The target is a lipoyl-binding domain-containing protein from Bacteroidota. The site is a patch of strands and loops, and the binder is an antibody Fv.

Target sequence: MKYDILVTEQGEYKTTFSRKYLIRKNYAPLNIKNVISAIPGTIIKLNIALKDEVAEGDVLLELDAMKMHNKILAPMSGIIKSIHVTEGVRVPKNFLMVEFE

Starting design: VH: QVQLKQSGAELVRPGASVKLSCKASGYTFTDDDINWLKKRPGQGLEWIARITPETDRIYYNENFKDKATLTAEKSSSNVYMQLSSLTSEDSAVYFCARVRYDEDDGWISRMDVWGTGTTVTVSS VL: DIVMTQSQKFMSTSGGDRVSITCKTSQNVYNLVAWFQQKPGQSPKLLIYSASKRHTGVSDRFTGSGSGTEFIFTISYAQSEDLADYFCHQDFKFPLTFGAGTKLELK

A model of the two together, with the target as the first chain:
């Protein structure tokens, strides 16, 4: 489930329900529930399943981006709500990979 | 000019092992990945594994995880593939191929340079 | 595993005609399909990547199209040097997979 803030209908967010605008203005805790790829790469290991309880800093998955270190850590403690990747798939930059409840 | 030079043909007995080599030249070895592929007559190509020389990370096709072992030697720009417990099903041409990622978009990749292939024949 | 299906094993051309080869995938691979040419005794040669992008030095007679689960490779004016095996390849999900190939024969 996408947690776009539909409060974008407030006057300040006139052009689009742009995630970029909301992230830039409100990189507050709501965005922390969405684990987004910072770079393109391949998912080579997935350390979580749906409904897993994880602690902040746990390794959620490994993303192989060639010359980059690629362990993706839990940004918060919580329960895994959704997983949009599987092992061996390629992801582009800014792809929603994991959501927390 | 980018080249992948593969080792020469191998004639081996069942049950033996063989180690194939793939030497890269003409580019920075650690910039790009290497795939290994198998081709048997009348069949399509099979992907065996990919190695990232920069990190030594390897992803194996599950069907080959007990057959193939990849290593990289940065000092010589070589990738090696050892095939173990050979059977007649392992008789094939084996290719190495460079995986080049787009500089601006790692979503886009291509196997743009291939080795000439190494023929392995497992005698009966 | 993602299955890459090329329904035509063989195609014949008398030269100068348009040849199209279809590749269907069992899952969405977005645009991450490549097309290769392989002549007997040679290594595969990359022609098309990302469904429709032509690799450097490849003749503009070769084109690719499609996305998702259906992809088409076209030779706009087949020539004798185009006699080869042609196969599609997906680079979306491990294990990487290939079509079984289509052999283009002249005459």
């Amino acid at each position: 489930m996408k947690y776009d803030i539909l409060v974008t209908e407030q006057g300040e967010y006139k052009t689009t329900f742009s995630r970029k605008y909301l992230i830039r203005k409100n990189y507050a805790p709501l965005n922390i529930k969405n684990v987004i790829s910072a770079i393109p790469g391949t998912i080579i290991k997935l350390n979580i399943a749906l409904k897993d309880e994880v602690a902040e800093g746990d390794v959620l998955l490994e993303l192989d981006a060639m010359k980059m270190h690629n362990k993706i850590l839990a940004p918060m403690s919580g329960i895994i709500k959704s997983i949009h990747v599987t092992e061996g798939v390629r992801v582009p930059k800014n792809f929603l990979m994991v959501e927390f409840e | 000019q980018v080249q992948l030079k593969q080792s020469g043909a191998e004639l081996v007995r069942p049950g033996a092992s063989v180690k194939l080599s793939c030497k890269a030249s003409g580019y920075t070895f650690t910039d790009d990945d290497i795939n290994w592929l198998k081709k048997r007559p009348g069949q399509g190509l099979e992907w065996i594994a990919r190695i990232t020389p920069e990190t030594d990370r390897i992803y194996y096709n599950e069907n080959f995880k007990d057959k193939a072992t990849l290593t990289a030697e940065k000092s010589s720009s070589n990738v090696y593939m050892q095939l173990s417990s050979l059977t007649s099903e392992d008789s094939a041409v084996y290719f190495c191929a460079r995986v080049r990622y787009d500089e601006d978009d790692g979503w886009i990749s291509r196997m743009d340079v291939w080795g000439t292939g190494t023929t392995v024949t497992v005698s009966s | 595993d993602i299955v890459m299906t090329q329904s035509q094993k063989f195609m014949s051309t008398s030269g100068g005609d348009r040849v199209s080869i279809t590749c269907k995938t069992s899952q969405n691979v977005y645009n991450l399909v490549a097309w290769f040419q392989q002549k007997p005794g040679q290594s595969p040669k990359l022609l098309i990547y990302s469904a429709s992008k032509r690799h450097t030095g490849v003749s503009d007679r070769f084109t690719g199209s499609g996305s998702g689960t259906e992809f088409i490779f076209t030779i706009s004016y087949a020539q004798s040097e185009d006699l080869a095996d042609y196969f599609c390849h997906q680079d979306f999900k491990f294990p990487l997979t290939f079509g079984a190939g289509t052999k283009l024969e002249l005459k």

Binder residues carry H: for the heavy chain or L: for the light chain, and target residues have no prefix. Numbering is sequential along each chain. Nothing here is measured in a lab: the structures are computed, and each effect is judged from the modelled interface.

At the start, target R90 is surrounded by CDR-H3 and the light chain, forming a salt bridge with L:D91. CDR-L3 lies along G88 and V89, while the heavy chain reaches I44, D64, M66 and K67. Each mutant is made from, and compared with, the best design so far.

## Mutant 1

What happens when H:R57K exchanges one positive side chain for another in CDR-H2?

Prediction: The change is computed to be unfavorable and is dropped. Arginine rests against I44 and D64, whereas the lysine mutant cannot be placed reliably. Positive charge alone seems insufficient here.

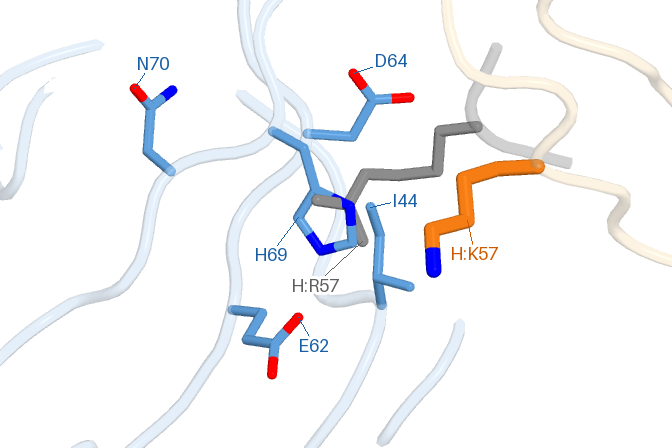
H:R57K near I44, D64 and H69, with the old side chain gray, the new one orange and target residues blue. The close-ups each come from a single predicted structure, whose polar contacts are dashed; the discussion ignores those that don't recur across predictions.

## Mutant 2

How do two aliphatic replacements, H:R57I in CDR-H2 and H:W107M in CDR-H3, fare together?

Prediction: The pair is predicted to be very harmful, so the starting design stays. The original tryptophan touches R90, V91 and P92 and makes a backbone hydrogen bond to R90. Losing its broad ring may be costly, but the mutant's placement is uncertain and H:R57I could also be responsible.

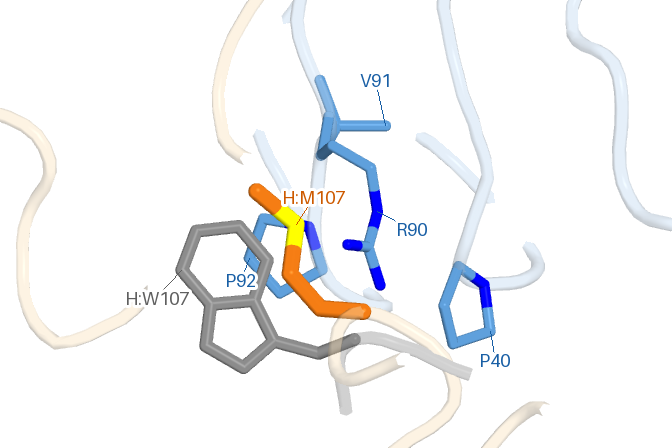
H:W107M laid onto the earlier pose, with P40, R90, V91 and P92.

## Mutant 3

Does removing a charge from CDR-L3 with L:K93M matter?

Prediction: The modelled interaction is essentially unchanged, and lysine stays. Lysine contacts G88 and V89, while methionine meets only V89, and H:E54 loses its contact with K67. The charge at this position appears dispensable.

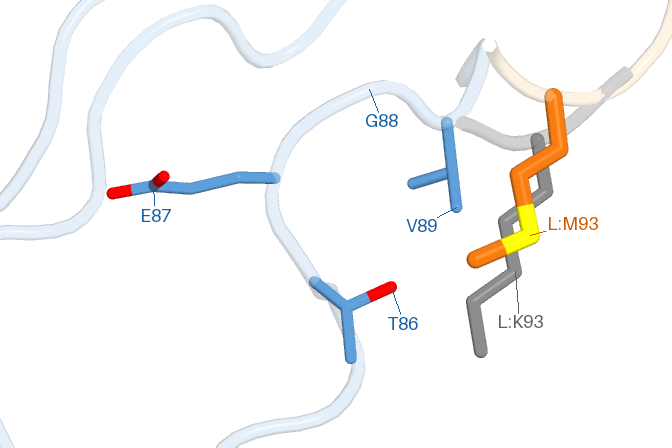
L:K93M beside T86, E87, G88 and V89.

## Mutant 4

What if two aspartates become neutral, through H:D33S in CDR-H1 and H:D105N in CDR-H3?

Prediction: The pair is predicted to be harmless but brings no gain, and is not kept. Serine gives up a faint contact with M66, and asparagine gains an equally faint one with P40. Both positions look peripheral in this design.

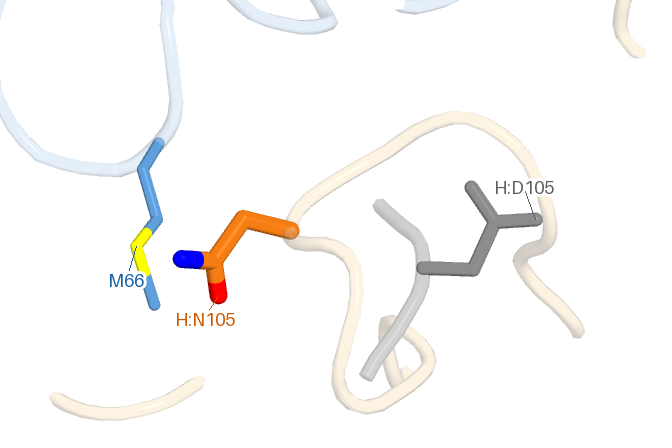
H:D105N with M66, the old binder laid onto the new pose.

## Mutant 5

What does an aromatic ring do in CDR-H2, with H:R57F?

Prediction: The mutant is predicted to bind more tightly and becomes the best design so far. Phenylalanine keeps arginine's contact with I44 and trades D64 for H69, although H:Y101 lets go of M66. A flat, nonpolar ring plausibly suits a surface formed by isoleucine and histidine.

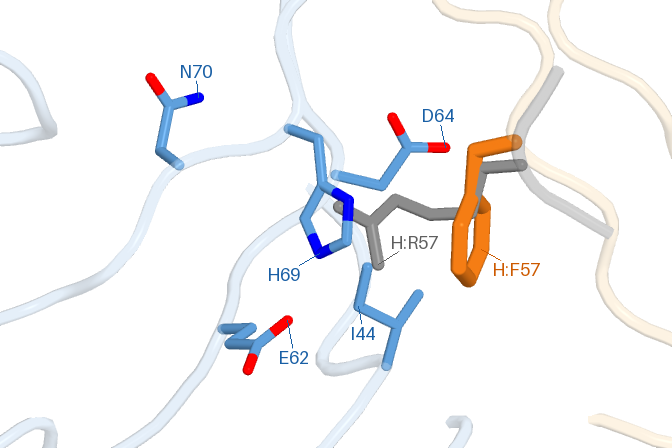
H:R57F near I44, D64 and H69.

## Mutant 6

How does CDR-H1 respond to a proline, H:D33P?

Prediction: The modelled interaction gets stronger, and the change is kept. In the best design so far, the aspartate lies near D64, another negative charge; proline has no consistent target contact. H:Y101 regains M66, while H:G106 loses a backbone hydrogen bond to R90. Relief of repulsion may help, but serine gave no gain in an earlier pair, so proline's restraint on the loop may also matter.

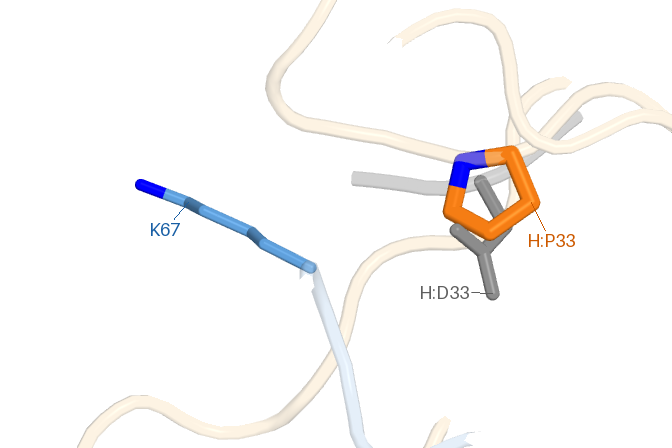
H:D33P shown with K67.

## Mutant 7

What comes of two leucines, H:G106L in CDR-H3 and L:K93L in CDR-L3?

Prediction: Together they are computed to be favorable, and both carry forward. Glycine only grazes P40, M66 and R90, whereas H:L106 settles against P40. L:L93 covers G88 and V89, where lysine now meets only V89, and H:T52 gains contact with K67. Added nonpolar packing is a likely reason, though neither change is tested alone.

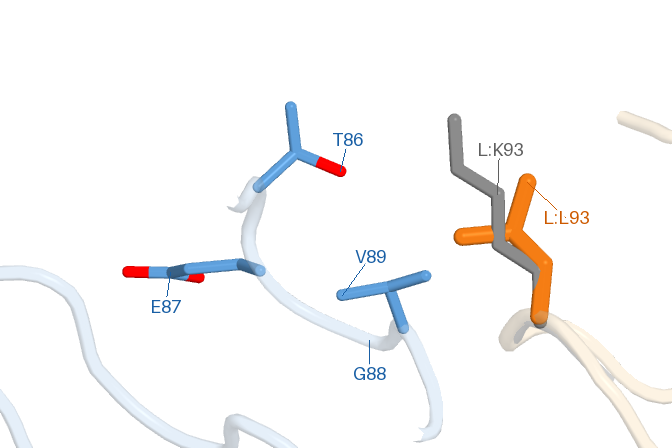
L:K93L beside T86, E87, G88 and V89.

## Mutant 8

Suppose H:S109D in CDR-H3 and L:L32K in CDR-L1 introduce opposite charges: what follows?

Prediction: This mutant is predicted to bind far more weakly and is discarded. Both original residues meet R90, the leucine lying against it, and the mutant yields no trustworthy arrangement. Lysine may repel R90, or aspartate may disturb its surroundings; the effects cannot be separated.

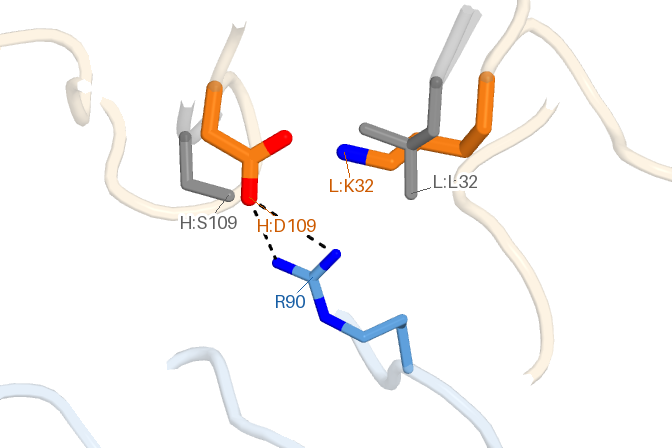
L:L32K and H:S109D around R90.

## Mutant 9

What about H:V99L in CDR-H3 together with L:N31D in CDR-L1?

Prediction: The pair is predicted to be helpful and joins the best design so far. Neither position touches the target consistently, before or after, although H:P33 now rests against M66. Direct contacts do not explain the gain, which might reflect loop shape or longer-range electrostatics.

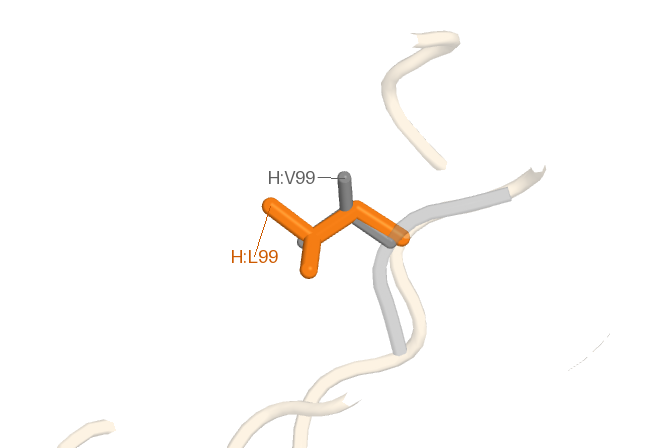
H:V99L, with no target residue close enough to draw.

## Mutant 10

How do H:D31Y in CDR-H1 and H:T52A in CDR-H2 affect the design?

Prediction: The modelled interaction gets weaker, so neither stays. Tyrosine touches K67 but cannot replace aspartate's salt bridge, and alanine loses threonine's contact with the same lysine. H:P33 also leaves M66. A new hydrogen bond from H:Y59 to D64 apparently does not cover these losses.

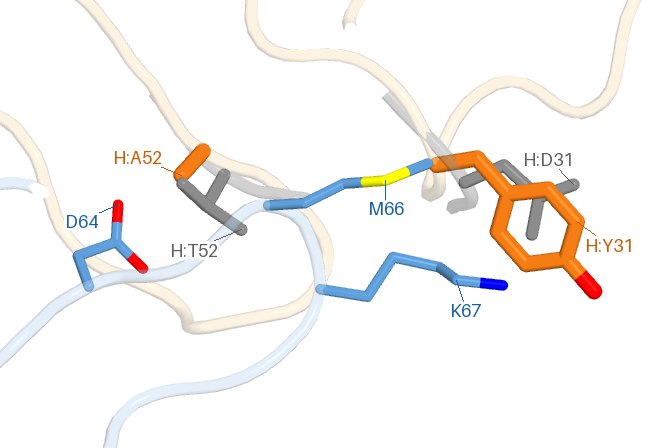
H:D31Y and H:T52A with D64, M66 and K67.

## Mutant 11

In CDR-L3, what happens when L:L93K restores lysine and L:F94L replaces a ring?

Prediction: The combination is computed to be unfavorable and is set aside. Lysine keeps V89 but loses G88. L:L94 preserves the backbone hydrogen bond with G88 but does not reach T42 as phenylalanine does. Reduced packing may outweigh the new hydrogen bonds from H:Y59 to D64 and H:L106 to R90.

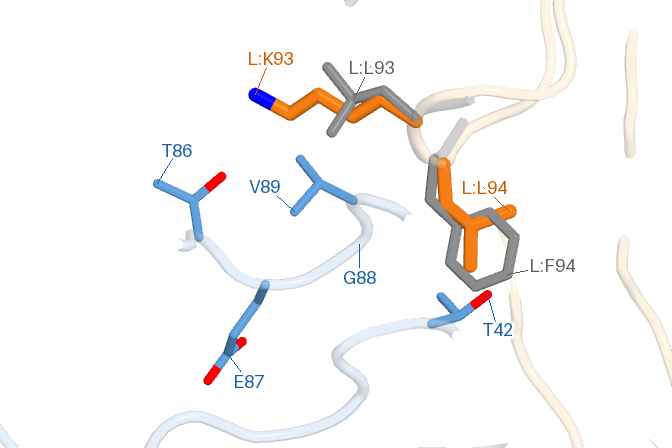
L:L93K and L:F94L near T42, G88 and V89.

## Mutant 12

Does shortening a CDR-H3 side chain by one carbon, H:L106V, make a difference?

Prediction: The modelled interaction gets much weaker, and leucine stays. Valine still contacts P40 and adds M66, but H:W107 loses P40 and H:P33 loses M66. Branching close to the backbone may unsettle neighboring packing, though the contacts only partly explain so large an effect.

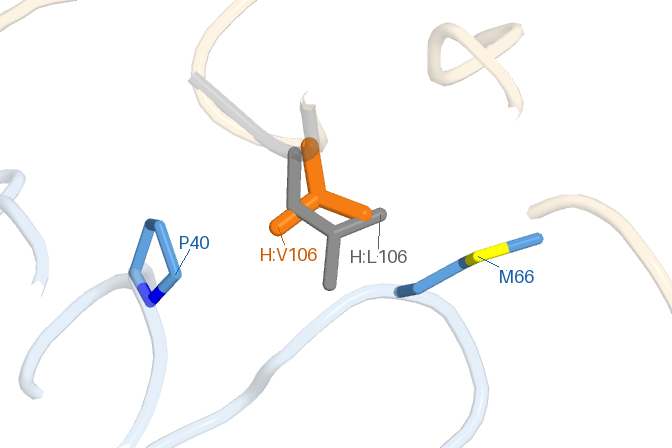
H:L106V with P40 and M66, the old binder laid onto the new pose.

## Mutant 13

What if H:F57A leaves a methyl group at this CDR-H2 position?

Prediction: The change is predicted to be harmful and is not kept. Alanine loses the ring's contacts with I44 and H69. H:P33 and H:T52 also part from M66 and K67, although H:Y59 gains a hydrogen bond to D64. This supports the idea that the ring itself is useful, beyond removing arginine's charge.

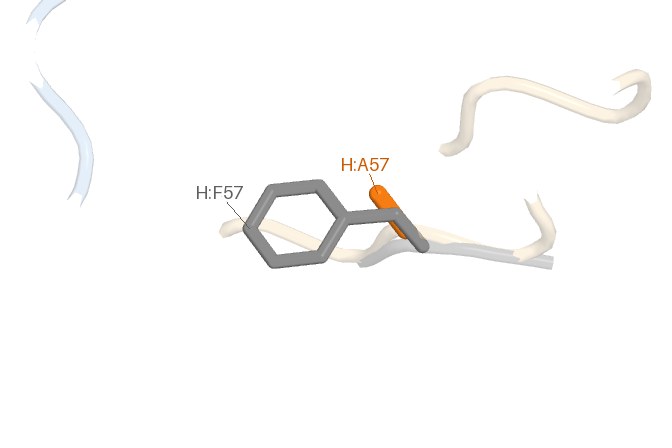
H:F57A, the old binder laid onto the new pose, with no target residue close enough to draw.

## Mutant 14

How does a lysine fare in CDR-H3, as H:S109K?

Prediction: The mutant is predicted to bind more weakly, so serine remains. Serine, which hydrogen-bonds to R90 at the start, now only brushes it. Lysine lies against R90 but brings two positive charges together, and repulsion probably outweighs the added contact.

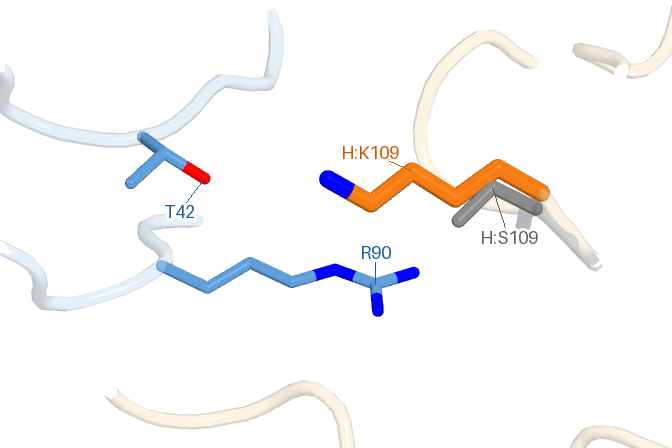
H:S109K with T42 and R90, the old binder laid onto the new pose.

## Mutant 15

What does a larger aromatic side chain do in CDR-H3, with H:Y101W?

Prediction: Tyrosine stays, since the change is computed to be unfavorable. Tryptophan keeps the M66 contact and reaches R90, but H:P33 loses M66 and H:E54 loses K67. The extra bulk may shift the neighboring loops.

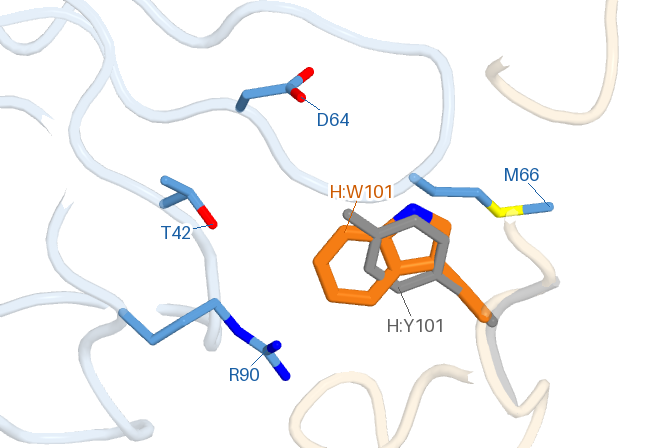
H:Y101W with T42, D64, M66 and R90, the old binder laid onto the new pose.

## Mutant 16

What results from pairing H:T30E in CDR-H1 with H:L106T in CDR-H3?

Prediction: The pair is predicted to be harmful and is dropped. Glutamate loses a glancing contact with K67, and H:T106 only skims P40, M66 and R90, where leucine sits against P40. H:D31 adds packing with K67, but H:T52 loses K67 and H:P33 loses M66. Given the valine result, losing leucine is a plausible cause, though H:T30E may contribute.

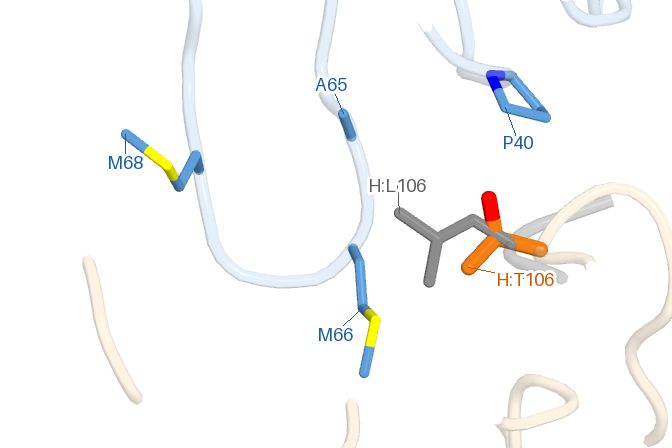
H:L106T near P40, A65, M66 and M68.

## The design and its target

The overall best is mutant 9, which carries H:D33P, H:R57F, H:V99L, H:G106L, L:N31D and L:K93L. It is predicted to bind far more tightly than the starting design, and its interface is modelled with confidence.

Final design: VH: QVQLKQSGAELVRPGASVKLSCKASGYTFTDDPINWLKKRPGQGLEWIARITPETDFIYYNENFKDKATLTAEKSSSNVYMQLSSLTSEDSAVYFCARLRYDEDDLWISRMDVWGTGTTVTVSS VL: DIVMTQSQKFMSTSGGDRVSITCKTSQNVYDLVAWFQQKPGQSPKLLIYSASKRHTGVSDRFTGSGSGTEFIFTISYAQSEDLADYFCHQDFLFPLTFGAGTKLELK

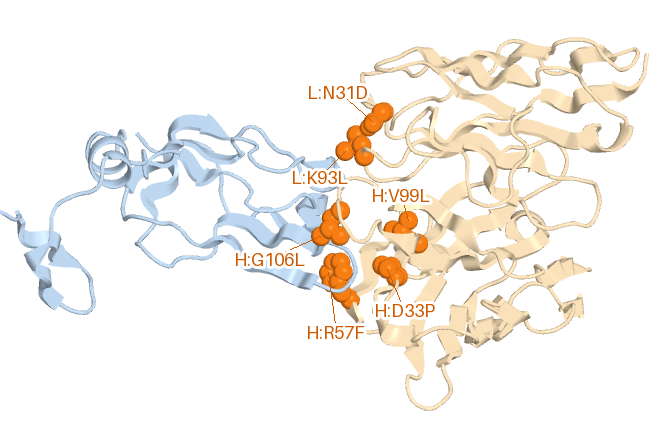
The whole final complex, with the target pale blue, the binder pale orange and side chains that differ from the start as orange spheres.

What, then, does this target want from a binder? The predictions favor surrounding R90 with an acidic partner at L:D91, nonpolar side chains at H:W107, L:L32 and L:F92, and a small neutral one at H:S109. Alongside, they favor CDR-L3 backbone hydrogen bonds to G88 and R90, with L:L93 over G88 and V89 and the ring of L:F94 reaching T42.

On the heavy chain, the clearest preferences are an aromatic ring at H:F57 against I44 and H69, leucine at H:L106 against P40, and H:P33 and H:Y101 beside M66. Around K67, the favored design keeps the H:D31 salt bridge, supported by H:T52 and H:E54.

The predictions argue against positive charge beside R90, trimming the interface's aromatic rings, enlarging H:Y101, or replacing H:L106 with a shorter, beta-branched residue. They also favor judging each new contact by what its neighbors lose.